Mutational analysis of a minibinder against a Youngiibacter CobW/HypB/UreG domain protein

A tyrosine near the end of the target's long C-terminal helix stood out in the binding site, its ring meeting both polar and nonpolar groups of the binder. The target was a CobW/HypB/UreG nucleotide-binding domain-containing protein from Youngiibacter, possibly a single domain of it, and the binder was a three-helix minibinder of 72 residues. All complexes were modeled, and the binding outcomes drawn from them were predictions rather than measurements.

Target sequence: MRTPVFVMAGFLDSGKTTLAREVLKRSGKPEEWLIIVCEHGDEDYGNEYETVSIEAMEDLDSRFFEHIIERYPERKVLLEYNGTWPLTSLYQIGLPPGMVIQNVTYVLDGSTSEAYIRNMGPMLLEQMNFADCFSFTKGYPEEKVIWLLKQLNQRAAMEDTDSVEGMGRIAEGFREYRVRTLRDWISISMIITSICIMAYHYVNSF

Starting binder sequence: SKEETKEELFKLHQKLVDAAKSFLKNGDEEDFEEAVSLFIQMLEVVVKSGDKELQELVASVLDYNFKKFFGN

Modelled complex:
């Protein structure tokens, strides 16, 4: 059984919950989702979504995720991560078999200045380094800010939540899919080779 | 004998495909490890068979797959 985990990172008041709700509206039925909330803002997910709150970083551990899979075995997970917790800690948990972090979006208030970003500590910049996408709320950042973010993370997409096209691409990142790993390609190669061995023997049976 | 080689490869083939398909679906590392072990066993049978045409076929398929998956 596969349980995809989609991570919303960024500071409190960046618009994480608002964006998450908009993505969830585009992402199937509420009963398909479990929301793990590690930081509480002014907005919540209402009664239609099953939610679980984690108040301390040490409670987000392998035992917690084992319990999640046991209790909610077929749900996709949206993880609203705490803006001050290192993402390295999440990757170090040792997630249960079949649970995979599929996508990390970093939500950033578009009015954030270059100076503010340069004065962020290494721990906070770490979340930016892990992002697959920067999702900008409350306007699109100045070119200097975009340039700085690209120096921190050259591979992440840059999307404007006020753009129809940008919001669409953000939501695509929350669809269940599995990026093929080297092990997936090796597995396919082994299957193909095995089939070729069988075909050889069928054609050359005598 | 050639018939014994064929029967052994067929049994390994069935187990390999099951483990590898399970890995592709679930991402379970134990399934991948089992698939690799079974594939290595198949390769050992191919080598011990002494069948040069089969050995060349296997080498060609692996080379083709490598180029397809990791070539431009």
């Amino acid at each position: 059984m596969r349980t995809p985990v989609f991570v919303m990172a960024g500071f409190l008041d960046s618009g994480k919950t608002t964006l998450a709700r908009e993505v969830l509206k585009r992402s199937g039925k509420p009963e398909e989702w479990l929301i793990i909330v590690c930081e509480h803002g002014d907005e919540d997910y209402g009664n239609e979504y099953e939610t679980v709150s984690i108040e301390a970083m040490e409670d987000l551990d392998s035992r917690f995720f084992e319990h999640i899979i046991e209790r909610y075995p077929e749900r996709k997970v949206l993880l609203e991560y705490n803006g001050t917790w290192p993402l390295t800690s999440l990757y170090q948990i040792g997630l249960p078999p079949g649970m995979v972090i599929q996508n990390v979006t970093y939500v950033l208030d578009g009015s954030t200045s270059e100076a503010y970003i340069r004065n962020m500590g290494p721990m906070l910049l770490e979340q930016m380094n892990f992002a697959d996408c920067f999702s900008f709320t409350k306007g699109y950042p100045e070119e200097k800010v975009i340039w700085l973010l690209k120096q921190l993370n050259q591979r992440a997409a840059m999307e404007d939540t006020d753009s129809v096209e940008g919001m669409g691409r953000i939501a695509e990142g929350f669809r269940e899919y599995r990026v093929r790993t080297l092990r997936d390609w090796i597995s396919i190669s082994m299957i193909i080779t095995s089939i070729c061995i069988m075909a050889y023997h069928y054609v050359n049976s005598f | 004998s050639k018939e014994e080689t064929k029967e052994e490869l067929f049994k390994l083939h069935q187990k390999l495909v099951d483990a590898a398909k399970s890995f592709l679906k679930n991402g379970d590392e134990e399934d991948f490890e089992e698939a690799v072990s079974l594939f290595i066993q198949m390769l050992e049978v191919v080598v011990k068979s002494g069948d040069k045409e089969l050995q060349e076929l296997v080498a060609s398929v692996l080379d083709y797959n490598f180029k397809k998956f990791f070539g431009n």

That tyrosine, Y200, lay at one end of a largely hydrophobic stretch running through I197, M190 and I186 to the charged pair R183 and D184. Each mutant was made from, and compared with, the best design so far, called the working design. All mutations were in the binder, and every residue numbered above 72 belongs to the target.

(1) F23H was predicted to bind far better than the starting design. In helix 1, the phenylalanine had rested against target R183 and D184. Histidine kept those contacts and added a hydrogen bond to S187, while binder N65 gained hydrogen bonds farther along the same target helix. A polar ring probably suited these charged surroundings better. The mutant became the working design.

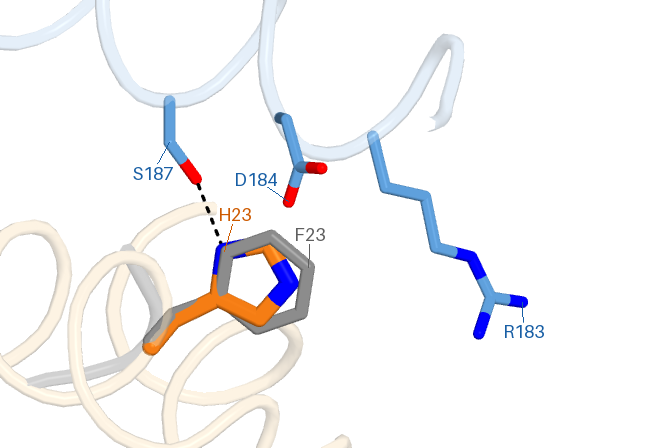
F23H beside target R183, D184 and S187, with the old binder overlaid on the new pose, the old side chain gray, the new one orange and target residues blue. Only one of the repeated predictions is pictured each time, with dashes for its possible hydrogen bonds; some don't hold up in repeat predictions, and the text doesn't count them.

(2) Q14I with L62V came out behind in the prediction and was not kept. Q14 in helix 1 had hydrogen-bonded to the backbone of target R155, which an isoleucine side chain cannot do, and I14 lay against L152 instead. Position 62 in helix 3 only grazed T193 with either residue. The visible change was mainly at position 14, though neither mutation was tested alone.

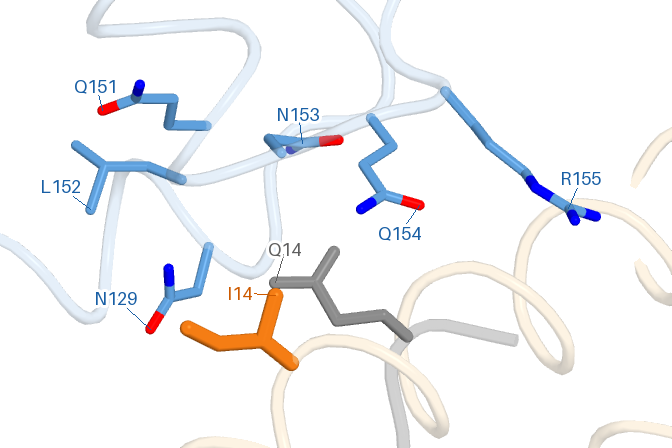
Q14I near target Q151, L152 and R155.

(3) D18N with F32M was predicted to improve binding. N18 lay against target R155 as the aspartate had. In helix 2, M32 retained the phenylalanine's contacts with R183 and I186 and also reached M190, so its flexible chain may have fitted this surface more closely. The gain belonged to the pair, and both mutations were carried forward.

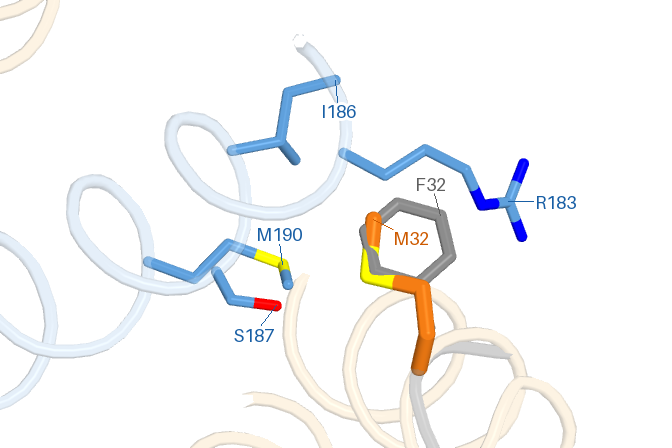
F32M with target R183, I186, S187 and M190.

(4) L57F with Y64L, both in helix 3, was predicted to destabilize the complex greatly. The larger F57 touched target C196 as well as Y200, whereas L64 lost the tyrosine's hydrogen bond to the L95 backbone and found no stable partner. The binder also shifted on the target. Extra bulk at 57 or loss of the ring at 64 could have been responsible, and both mutations were dropped.

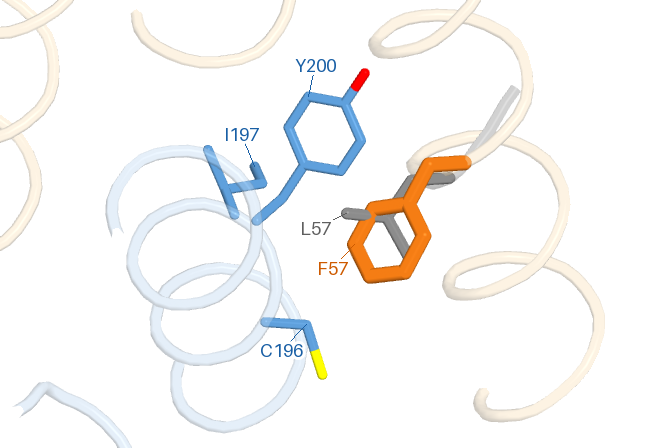
L57F with target C196, I197 and Y200, the old binder overlaid on the new pose.

(5) L16I with N65R was predicted to bind much worse and was discarded. Position 16 contacted target M190 either way. N65 had hydrogen-bonded to T193 and to both the side chain and backbone of S189. Arginine kept only the bond to the S189 side chain and stretched toward W185 and I192, suggesting that a short amide matched these polar groups better.

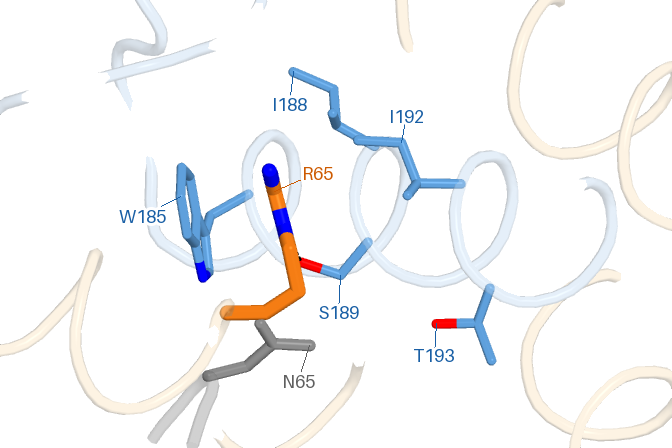
N65R among target W185, S189, I192 and T193.

(6) L24H with F69Y was expected to hurt severely, leaving the working design unchanged. L24 in helix 1 had nestled among target Y177, D184, S187 and I188, and F69 in helix 3 had leaned on W185. Both mutations added polarity to nonpolar side chains, but the mutant could not be placed reliably on the target, so its contacts were unknown.

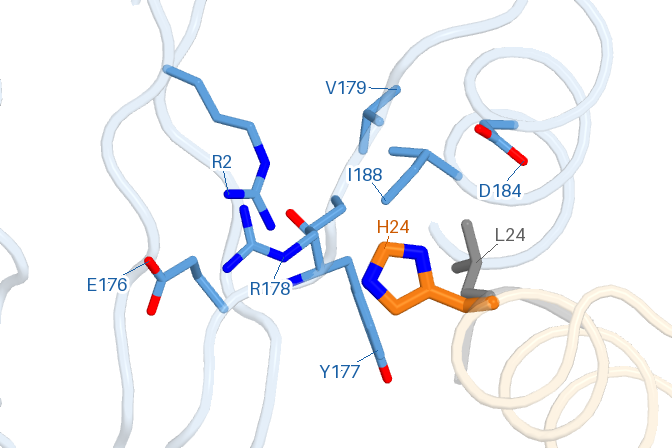
L24H near target Y177, D184 and I188, the mutant overlaid on the earlier pose.

(7) L24V with E53I came out far behind in the prediction and was not kept. Valine shortened the side chain that had reached target Y177 and I188, while isoleucine removed a charge from helix 3 beside Y200. No dependable binding mode emerged, and the cost could not be assigned to either mutation.

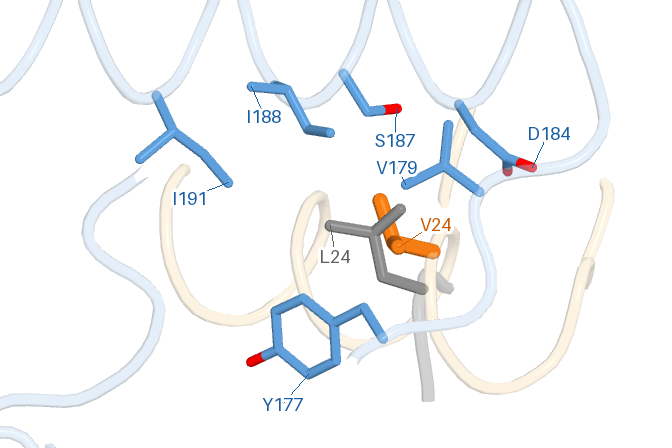
L24V near target Y177, D184, S187 and I188.

(8) L24I with the reversion M32F was predicted to impair binding. I24 still met target Y177 and S187 but lost D184 and I188, and neighboring binder H23 lost its hydrogen bond to S187. F32 gave up the methionine's contact with M190. Isoleucine is as hydrophobic as leucine but branches nearer the backbone, so shape seemed to matter at 24. The working design retained L24 and M32.

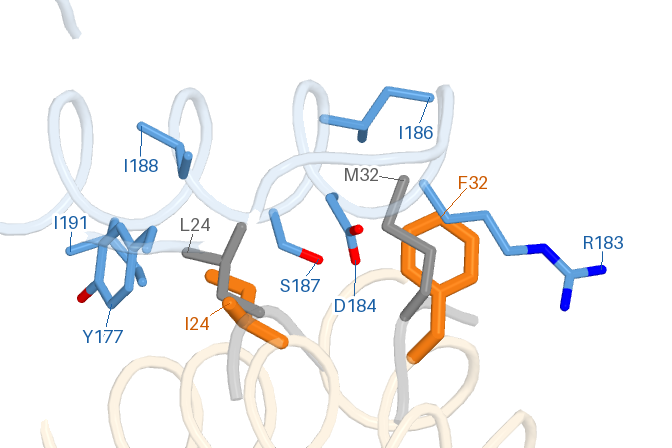
L24I and M32F with target Y177, R183, D184, I186 and I188.

(9) L24E alone was predicted to bind far worse, with no trustworthy placement on the target. This mutant isolated the importance of position 24. Glutamate would have brought a negative charge next to target D184 and the hydrophobic I188, a plausible penalty on top of losing the leucine's fit. L24 was retained.

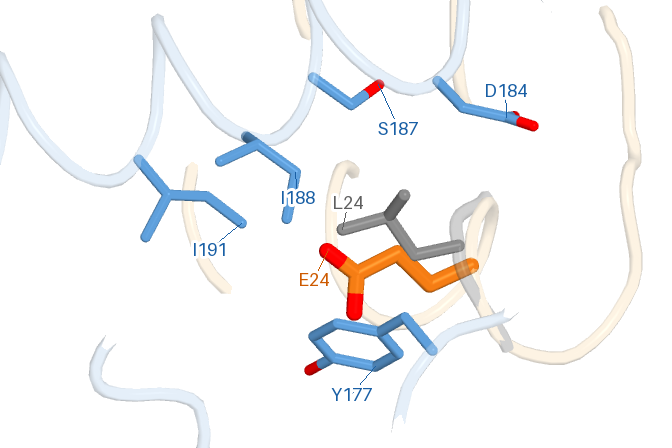
L24E near target Y177, D184 and I188, the mutant overlaid on the earlier pose.

(10) E29K with F69Y was predicted to destabilize the complex sharply and was set aside. E29 in helix 2 had formed a salt bridge with target R183, whereas K29, sharing the arginine's charge, made no lasting contact. Y69 stayed against W185. Charge reversal was the clearer explanation, although F69Y had also been present in mutant 6 and may have contributed.

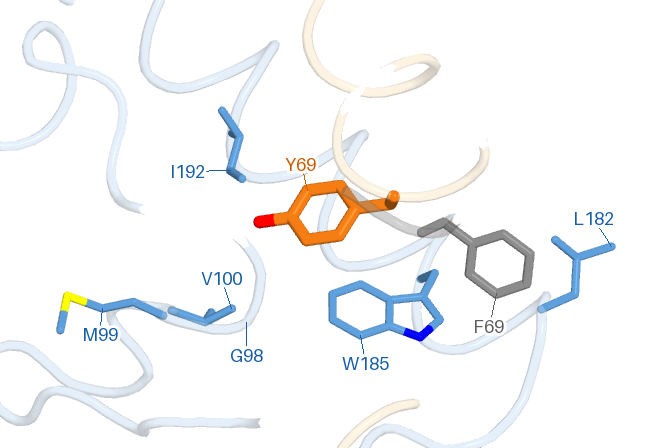
F69Y near target M99, L182, W185 and I192.

(11) E33M with L54E was expected to hurt greatly and was not adopted. Position 33 had no persistent target contact before or after. L54 in helix 3 had covered target I197 and Y200; glutamate stayed by Y200 and hydrogen-bonded to H201 but left I197. The new bond probably did not repay the cost of putting a charge on this hydrophobic patch.

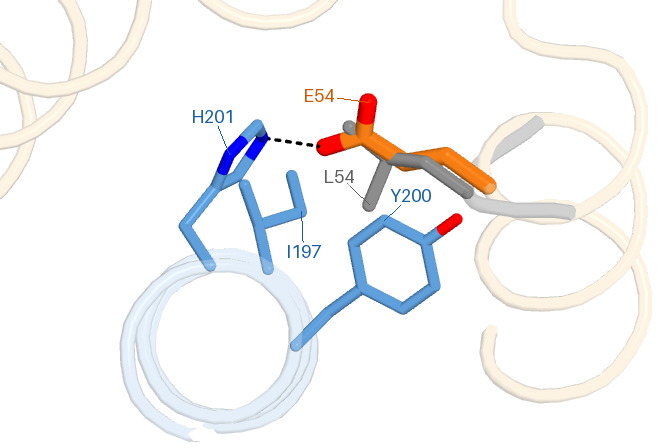
L54E with target I197, Y200 and H201, the old binder overlaid on the new pose.

(12) E33D with A35N, both in helix 2, was predicted to impair binding severely and was dropped. E33 had not engaged the target, and A35 had only brushed M190. The modeled binding mode was too uncertain for contacts to explain the result. Aspartate and asparagine both favor helices less than the residues they replaced, which may have weakened the binder's fold.

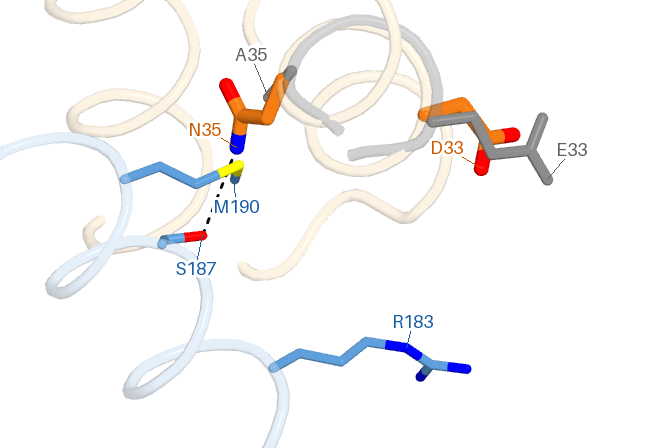
A35N and E33D near target R183, S187 and M190.

(13) A35P with D51S came out far behind in the prediction, again without a reliable complex. Proline inside helix 2 would have interrupted its backbone hydrogen bonding close to target M190. Serine replaced the loop aspartate that had hydrogen-bonded to Y200. Either change could have been costly, and neither was kept.

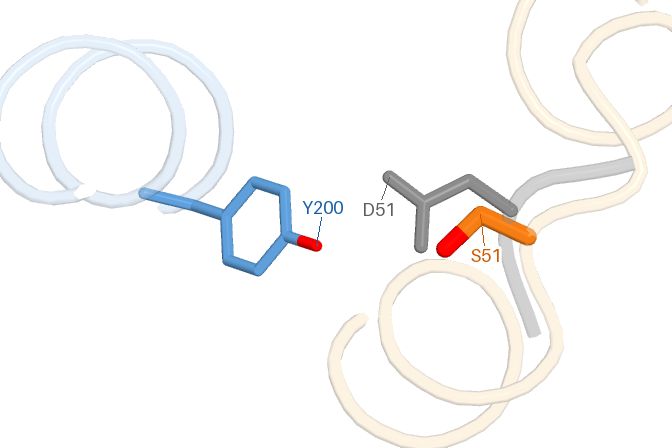
D51S beside target Y200, the mutant overlaid on the earlier pose.

(14) F10Y with L62F was predicted to bind about as well as the working design, which stayed in place. Y10 in helix 1 preserved the ring's contact with target M198 and added a hydrogen bond to the L152 backbone. F62, like the leucine, only skimmed S189 and T193. Binder N65 lost a hydrogen bond to S189, perhaps offsetting any gain.

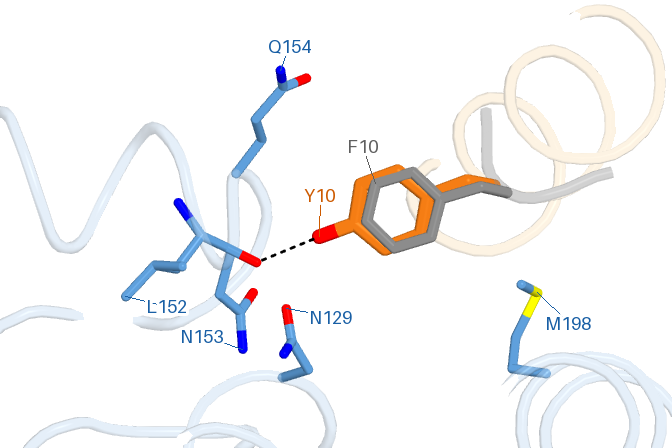
F10Y with target N129, L152 and M198.

(15) H23Q with E53L was predicted to bind much worse and was discarded. Q23 kept the contact with target R183 and hydrogen-bonded to D184 and S187, while L53 lay against Y200 as the glutamate had. These contacts did not explain the decline, though binder L24 lost Y177 and Y64 lost its bond to L95. The histidine ring or the charge at 53 may have mattered; hydrogen bonding to S187 was not sufficient.

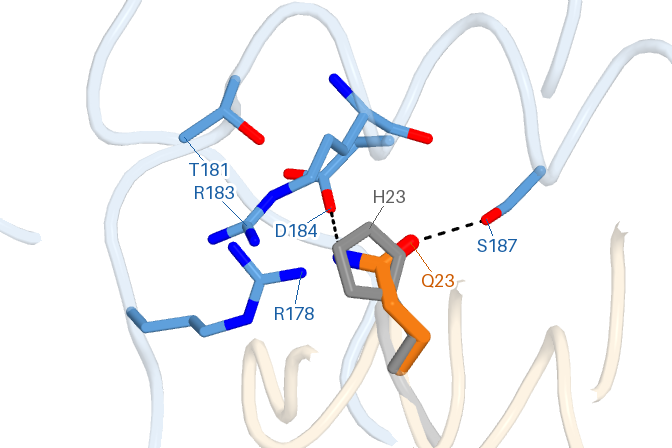
H23Q with target R178, R183, D184 and S187, the old binder overlaid on the new pose.

(16) K68A came out roughly level in the prediction and was not carried forward. The lysine in helix 3 had contacted target P97 and G98 and hydrogen-bonded to the M99 backbone. Alanine touched P97 and W185, and binder Y64 and N65 gained contacts nearby. The lysine's interactions appeared to be replaceable.

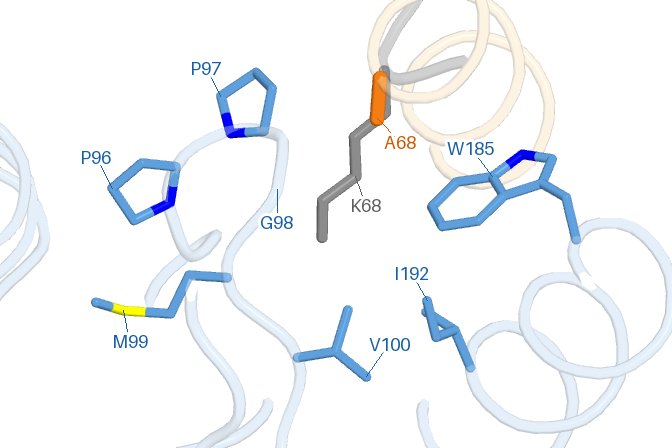
K68A near target P97, G98, M99 and W185.

(17) S22G with Y64F was predicted to stabilize the complex, and both mutations entered the working design. S22 in helix 1 had no regular partner, and G22 only grazed target R155. F64 exchanged the tyrosine's bond to L95 for contact with Q92. Helix 1 also resettled, with binder H13 and V17 gaining N129 as Q14 and V17 left R155. Neither mutation could be credited alone, but comparison with mutant 4 suggested that the ring at 64 mattered more than its hydroxyl.

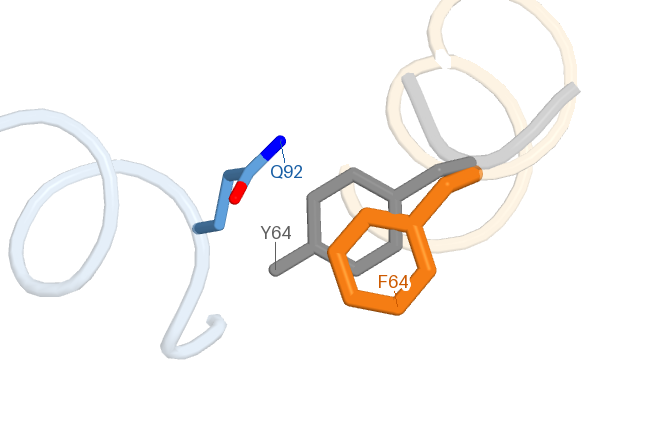
Y64F beside target Q92, the old binder overlaid on the new pose.

(18) F10E with L24E was predicted to impair binding greatly and was not kept. F10 had covered target M198, and L24 had sat against D184, S187 and I188, with its backbone hydrogen-bonded to R178. Both hydrophobic side chains became charged, and no credible binding mode was found. Given mutant 9, L24E alone may have sufficed.

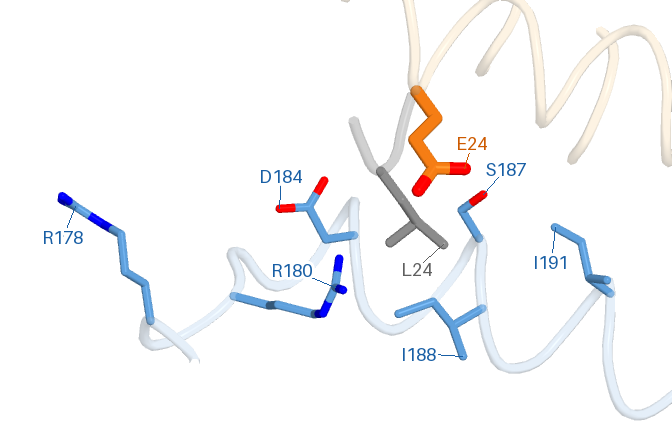
L24E near target R178, D184, S187 and I188.

The best design overall was mutant 17, carrying D18N, S22G, F23H, F32M and Y64F. It was predicted to bind far better than the starting design, and its interface was modeled with confidence.

Final binder sequence: SKEETKEELFKLHQKLVNAAKGHLKNGDEEDMEEAVSLFIQMLEVVVKSGDKELQELVASVLDFNFKKFFGN

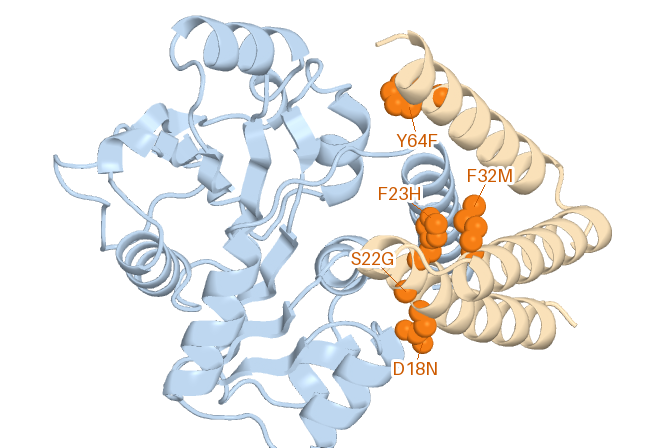
The final complex, with the target pale blue, the binder pale orange and side chains that differ from the start as orange spheres.

The predictions favored a binder that covered the target's C-terminal helix with hydrophobic side chains. Binder L24 against D184, S187 and I188 was the clearest requirement, since every mutant replacing it fell behind, although only glutamate was tested alone. L54 and L57 by I197 and Y200, an aromatic ring at 10 by M198, M32 by I186 and F69 by W185 extended this surface. L16, V36 and F39 covered M190 in the final model.

Around that surface, the predictions favored histidine at 23 and an acid at 29 beside R183, a short amide at 65 for S189, and a phenyl ring at 64 by Q92. H23 gave the only gain traced to a single mutation, although its bond to S187 was absent from the final model. D51 and E53 by Y200 were worth keeping, on the weaker evidence of paired mutations, while position 68 tolerated alanine. The predictions argued against charges at 24 and 54, a positive residue facing R183, and helix-weakening residues at 35, and an added hydrogen bond did not by itself signal a better design.